# Designing a minibinder for a bacterial pterin dehydratase

The target is a putative pterin-4-alpha-carbinolamine dehydratase from bacteria, possibly a single domain of it. Its site combines a largely hydrophobic helical face with a neighbouring strand, whose backbone can pair with a strand of the 63-residue binder.

Target sequence: MAAKPLTPAQIAALPTDLPQWTVRQGKLHRELRFADFSAAFGFMARVALAAEALGHHPEWCNVWNRVTINLTTHDTGGLSDLDLALAQRIDALVS

Starting binder: GSKFTYKIENESPNMFKMTMTPEDGDDEISVSVTWRDFLKLSAQYFRNNGEEEEYLKVLKILA

Backbone model:
Amino acid sequence: MAAKPLTPAQIAALPTDLPQWTVRQGKLHRELRFADFSAAFGFMARVALAAEALGHHPEWCNVWNRVTINLTTHDTGGLSDLDLALAQRIDALVS
Amino acid sequence: GSKFTYKIENESPNMFKMTMTPEDGDDEISVSVTWRDFLKLSAQYFRNNGEEEEYLKVLKILA
């Protein structure tokens, strides 16, 4: 299933729909902190399950208890419905 | 036991670089792992933490 680029209305709604994310260099960006490495790894493992279910994977980095996530859709050259969906799943994992 | 700081970052769409930095100041160790290898590590994490549903989901993906 090809990713659909976000519409202008969807982009305009991002600050409301994804208040924990910012658009940074054209990507959805979020940094998260956890109690320790084990908690950070567990979070990443749960994100991996969501990514596999969507067929869409994050660009990310973990250092100790921090996880930095950037979401983008390479095929569209920007943000797509898959980035939005993955961001929403990530938010649900930490709420 | 030895203490490590861990770092995980994408190298490519299907590859992660896992870097382990020893607390004692020795050189860091890096290995490249596939997304599949990361899922295997995730399965061990879920099993070790009693998260059976997630564990079984990972096993199904890996099957």

All structures and outcomes here are computed from models of the interface, not measured. Each design makes substitutions in the current lead, initially the starting binder, and they carry forward only if that design takes over. Residues belong to the binder unless marked as the target's.

## T5N, N10Q and D37E

What happens when N10, which touches target E59 and hydrogen-bonds to target W60, lengthens to glutamine, while T5N and D37E alter positions without steady contacts?

Predicted affinity is essentially unchanged, so the starting binder stays. N5 reaches target W64, and Q10 rests on target W60 but gives up the backbone pairing with it. These small differences may cancel.

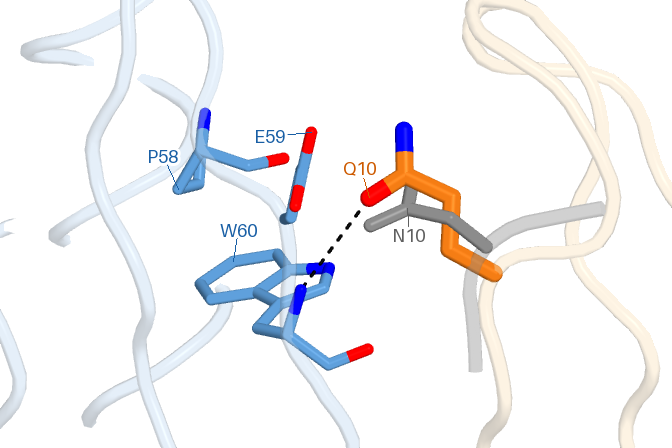
N10Q beside target P58, E59 and W60, with the old side chain gray, the new one orange and target residues blue. The close-ups each come from a single predicted structure, whose polar contacts are dashed; the discussion ignores those that don't recur across predictions.

## Y6F, E9M, Y45L and I61K

Y6 lies against target F37, E9 against target C61, Y45 against target F41 and G42, and I61 against target E52. How does replacing all four turn out?

The result is a large predicted loss. The binder cannot be placed reliably, so its contacts offer no explanation, though removing the Y45 ring is one possible cause.

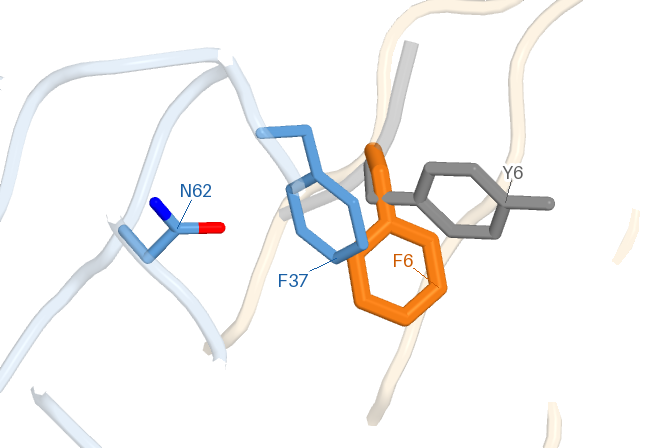
Y6F, laid onto the earlier design's pose, near target F37 and N62.

## I8T, F38V and L39P

I8 and F38 share target F41 and M44, F38 also meets target A48 and W60, and L39 touches target E52. What do threonine, valine and proline do here?

They are predicted to weaken binding greatly, and no dependable arrangement emerges. Smaller side chains at 8 and 38 probably leave hydrophobic surface uncovered, and proline may disrupt the binder's first helix.

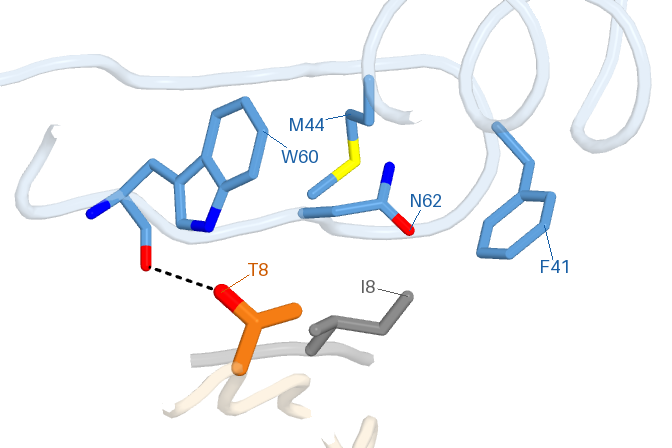
I8T with target F41, M44, W60 and N62.

## N10Q, F16Y and S42A

N10 and F16 both meet target W60, while S42 faces target A45. What if N10Q returns with a hydroxyl added at 16 and one removed at 42?

This design is superior by the score and becomes the current lead. Y16 keeps its packing on target W60 and adds a hydrogen bond, while Q10 bonds to that residue's backbone. A42 offers target A45 a nonpolar, helix-favoring partner. Since N10Q appeared earlier without net benefit, the other two are likelier contributors, though neither is isolated.

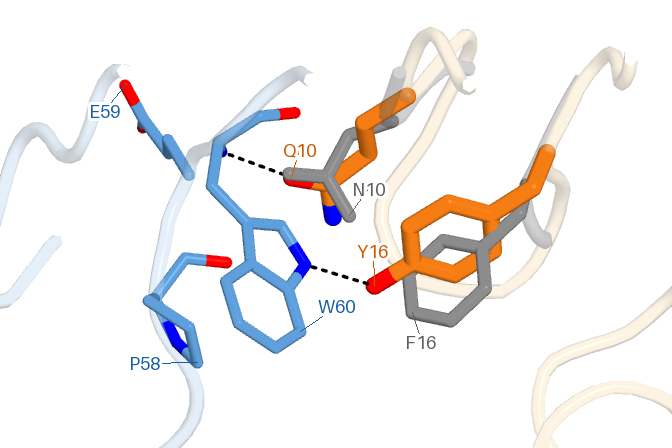
N10Q and F16Y around target P58, E59 and W60.

## T5N, E11L, S30I and E54L

E54 forms a salt bridge with target R46 and touches target L49, T5 grazes target W64, and E11 and S30 have no steady partners. What comes of changing them together?

Predicted affinity is higher, and all four substitutions carry forward. L54 lies along target R46 and L49, N5 settles on target W64, and Y45 gains a hydrogen bond to the backbone of target S38, although I8 leaves target M44. Nonpolar packing at 54 may more than repay the lost salt bridge.

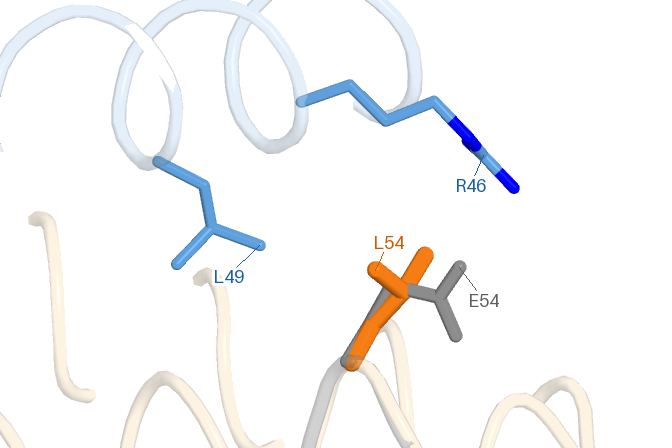
E54L next to target R46 and L49.

## M18L and V33I

Neither M18 nor V33, on the binder's second and third strands, steadily touches the target. Do conservative substitutions there matter?

They bring a predicted gain, making this the current lead. Neither new residue contacts the target, and I8 loses some packing against target N62. The contacts do not explain the gain, which might reflect packing within the binder.

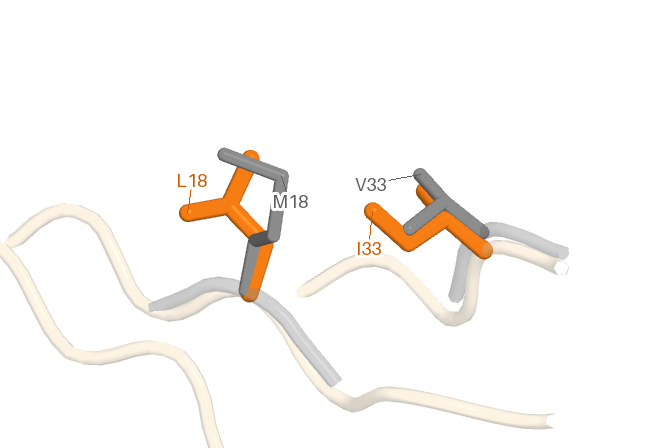
M18L and V33I, with no target residue near enough to draw.

## N5T, Y6L, Y16F and L41M

N5 touches target W64, Y6 pairs with that residue's backbone and covers target F37, Y16 bonds to target W60, and L41 meets target F41. How do substitutions at these four fare?

The design is inferior by the score and is set aside. T5 loses its contact, L6 loses the backbone pairing, and F16 only brushes target W60, while M41 keeps its partner. A looser hold on both target tryptophans is the likely cost.

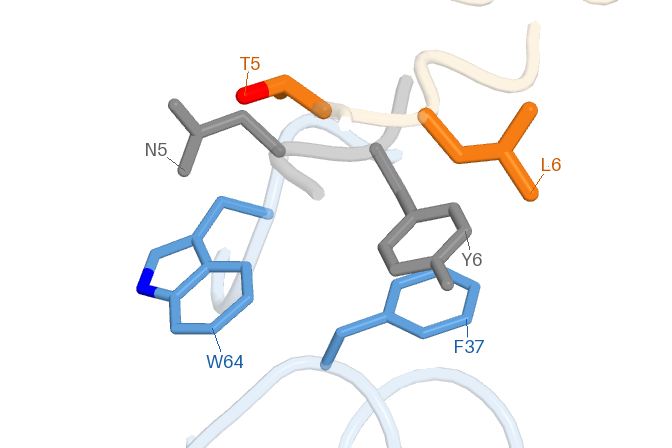
Y6L and N5T beside target F37 and W64.

## I8M, Q10S and F46N

I8 sits against target F37 and F41, Q10 bonds to target W60, and F46 spans target A45, R46 and L49. What follows from methionine, serine and asparagine in their places?

Predicted affinity is far lower, and the binder's position becomes uncertain. No new contacts can be trusted, but a small polar asparagine seems a poor substitute for a ring covering mostly nonpolar surface.

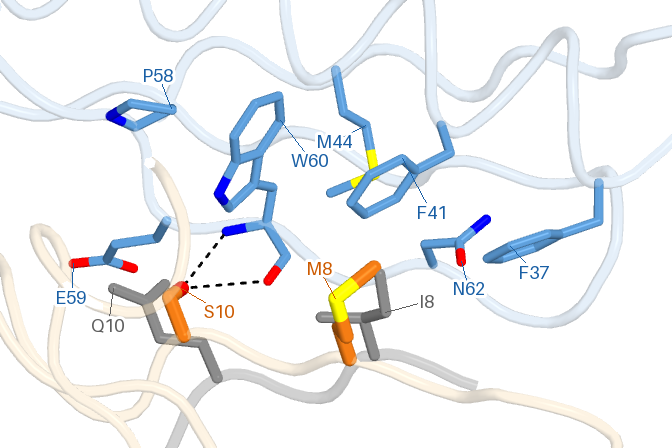
I8M and Q10S among target residues including F37, F41, W60 and N62.

## N5I, W35H and L54M

W35 nestles against target A48, H57 and W60 and hydrogen-bonds to target E52. What if it becomes histidine, alongside substitutions of N5, on target W64, and L54, on target R46 and L49?

A large predicted loss follows. H35 keeps the hydrogen bond but none of the packing, which suggests that tryptophan's broad ring matters. I5 also hardly reaches target W64, and M54 loses target R46, so the blame may be shared.

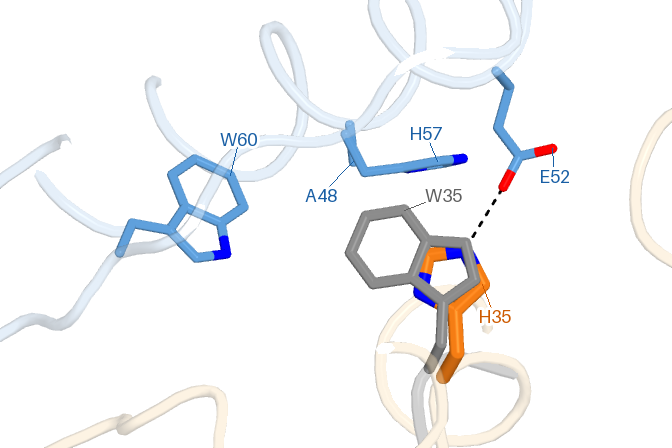
W35H with target A48, E52, H57 and W60.

## N5I, Y6F and A42Y

A42 touches only target A45, while N5 and Y6 hold target W64 and F37. How does tyrosine at 42 combine with isoleucine at 5 and phenylalanine at 6?

The combination is far inferior by the score. Y42 spreads over target F41, M44, A45 and A48, but Y16 loses target W60 and I8 loses target F37. F6 preserves its contacts, whereas I5 only skims target W64. Bulk at 42 plausibly pushes other anchors out of place.

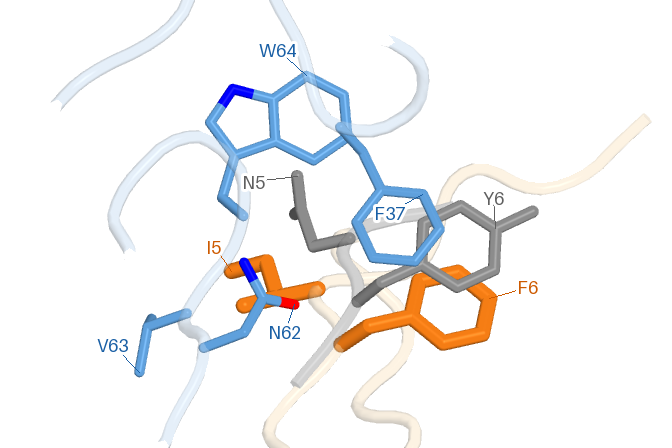
Y6F and N5I near target F37, N62, V63 and W64.

## I8L, Q10W, F38I and L39Y

I8 and F38 cover the patch around target F41, Q10 bonds to target W60, and L39 lies on target E52. What does reshaping these central residues do?

It is predicted to weaken binding sharply. L8 retains only its backbone pairing, I38 scarcely reaches target W60, and W10 shifts to target E59. Y39 adds hydrogen bonds to target A48 and H57, but Y16 and W35 lose theirs to target W60 and E52. The new bonds apparently cannot make up for the lost core.

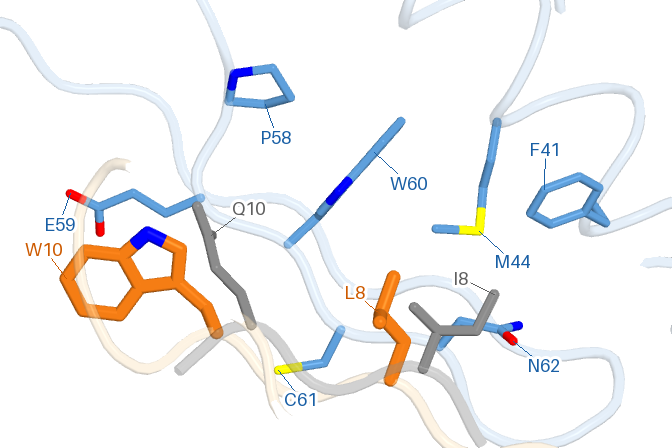
I8L and Q10W with target residues including F41, M44, E59 and W60.

## N5T, I33V, A42S and V58A

N5 touches target W64, A42 target A45 and V58 target L49, while I33 has no steady partner. What results from three reversions plus a shorter side chain at 58?

Predicted affinity is lower, and the current lead stands. T5 and S42 keep their partners, but A58 nearly loses target L49, and L41 leaves target F41. Thinner hydrophobic coverage may be responsible.

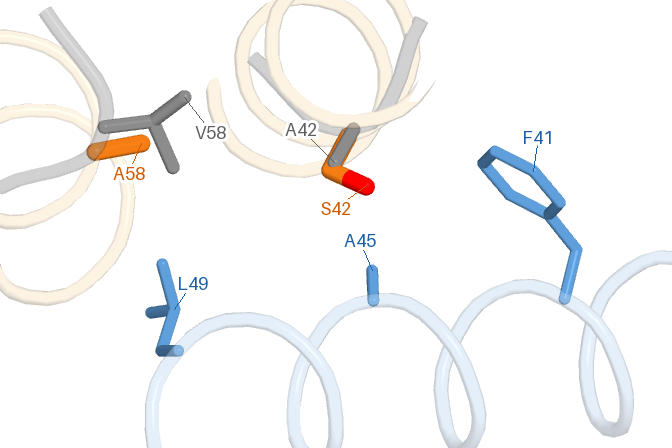
A42S and V58A facing target F41, A45 and L49.

## N5F, K7A, L39E and E51D

N5 and K7 rest on target W64 and V63, L39 rests on target E52, and E51 forms a salt bridge with target R46. How does the interface respond when all four change?

The predicted loss is large. F5, A7 and D51 preserve their contacts, but E39 places a negative charge beside target E52. Repulsion between the two is the most evident candidate.

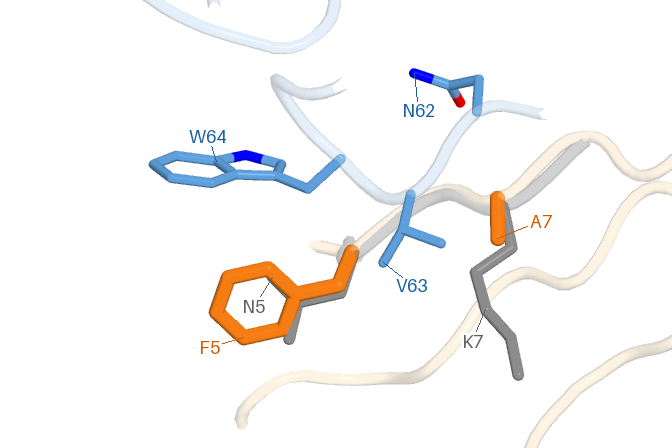
K7A and N5F along target N62, V63 and W64.

## S2E, S32Y and Q44I

S2, S32 and Q44 all lack steady contact with the target. What is the effect of making them glutamate, tyrosine and isoleucine?

Together they are predicted to strengthen binding, and this design becomes the current lead. The new residues make no steady contacts either, though Q10 gains a hydrogen bond to the backbone of target P58. Any benefit is presumably indirect.

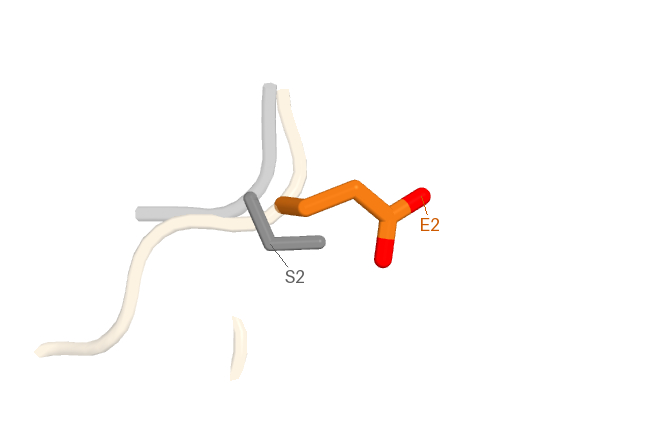
S2E, with no target residue close enough to show.

## F46L, L54D and V58A

F46, L54 and V58 surround target L49, with the first two also touching target R46. What happens when 46 and 58 shrink and 54 turns acidic?

By the score, this design is far inferior. D54 forms a salt bridge with target R46 but leaves target L49, and L46 loses target A45, while A58 keeps its contact. As with the earlier glutamate, charge at 54 seems less useful than leucine's packing.

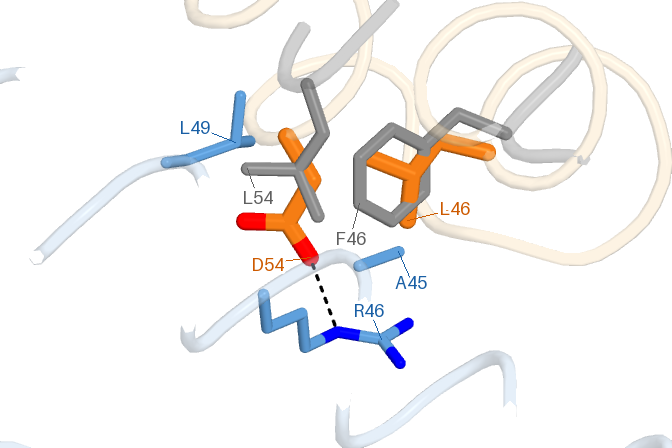
F46L and L54D beside target A45, R46 and L49.

## K7S, Q10L and Y45T

K7 touches target V63, Q10 bonds to the backbone of target P58 and W60, and Y45 engages target S38, F41 and G42. Where do serine, leucine and threonine leave the design?

Its predicted affinity is much lower. L10 pairs with target W60 through its backbone and touches target E59, but its side chain cannot hydrogen-bond. T45 retains only target F41, and S7 still meets target V63. The lost polar bonds and aromatic coverage probably both count.

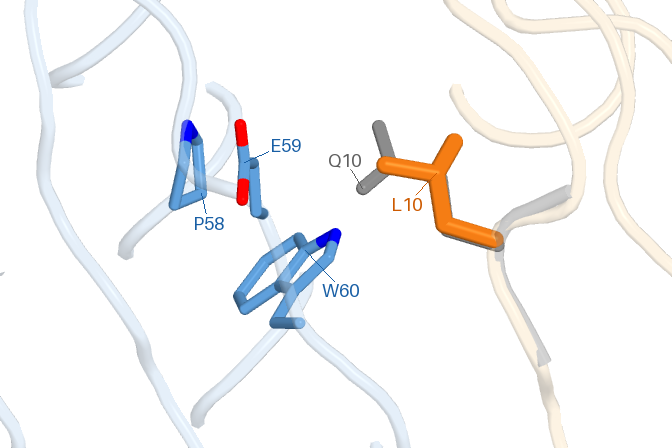
Q10L near target P58, E59 and W60.

## What this target wants from a binder

The best design is the one completed by S2E, S32Y and Q44I. It also carries T5N, N10Q, E11L, F16Y, M18L, S30I, V33I, S42A and E54L. Its predicted affinity is far higher than the starting binder's, and its interface is modelled with confidence.

Final binder: GEKFNYKIEQLSPNMYKLTMTPEDGDDEIIVYITWRDFLKLAAIYFRNNGEEELYLKVLKILA

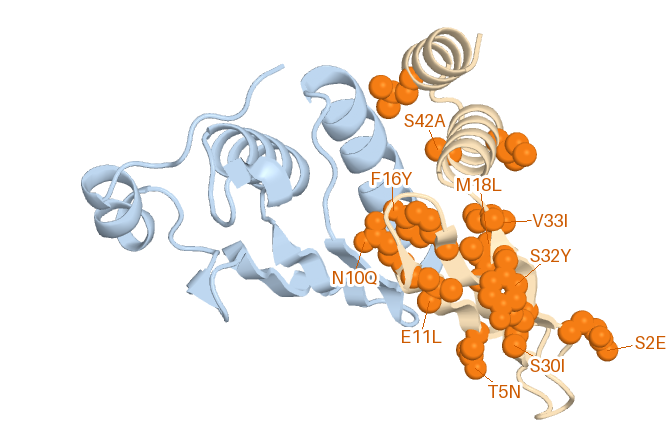
The final complex, with the target pale blue, the binder pale orange and side chains that differ from the start as orange spheres.

Because substitutions always come in groups, preferences at single positions are inferences. The predictions favor a strand whose backbone pairs with target W64 and N62 through Y6 and I8, with those side chains covering target F37 and F41 and with N5 resting on target W64. Around target W60 they favor hydrogen-bonding side chains, Q10 and Y16.

On the binder's helices, they favor large aromatics at W35, F38, Y45 and F46, a small alanine at 42, and nonpolar L54 and V58 around target L49, with E51 in the connecting loop pairing with target R46. Positions away from the interface can help too.

The predictions disfavor shrinking the aromatic anchors, crowding position 42, putting proline in the first helix, placing an acid at 39 beside target E52, and trading hydrophobic coverage for an extra polar bond.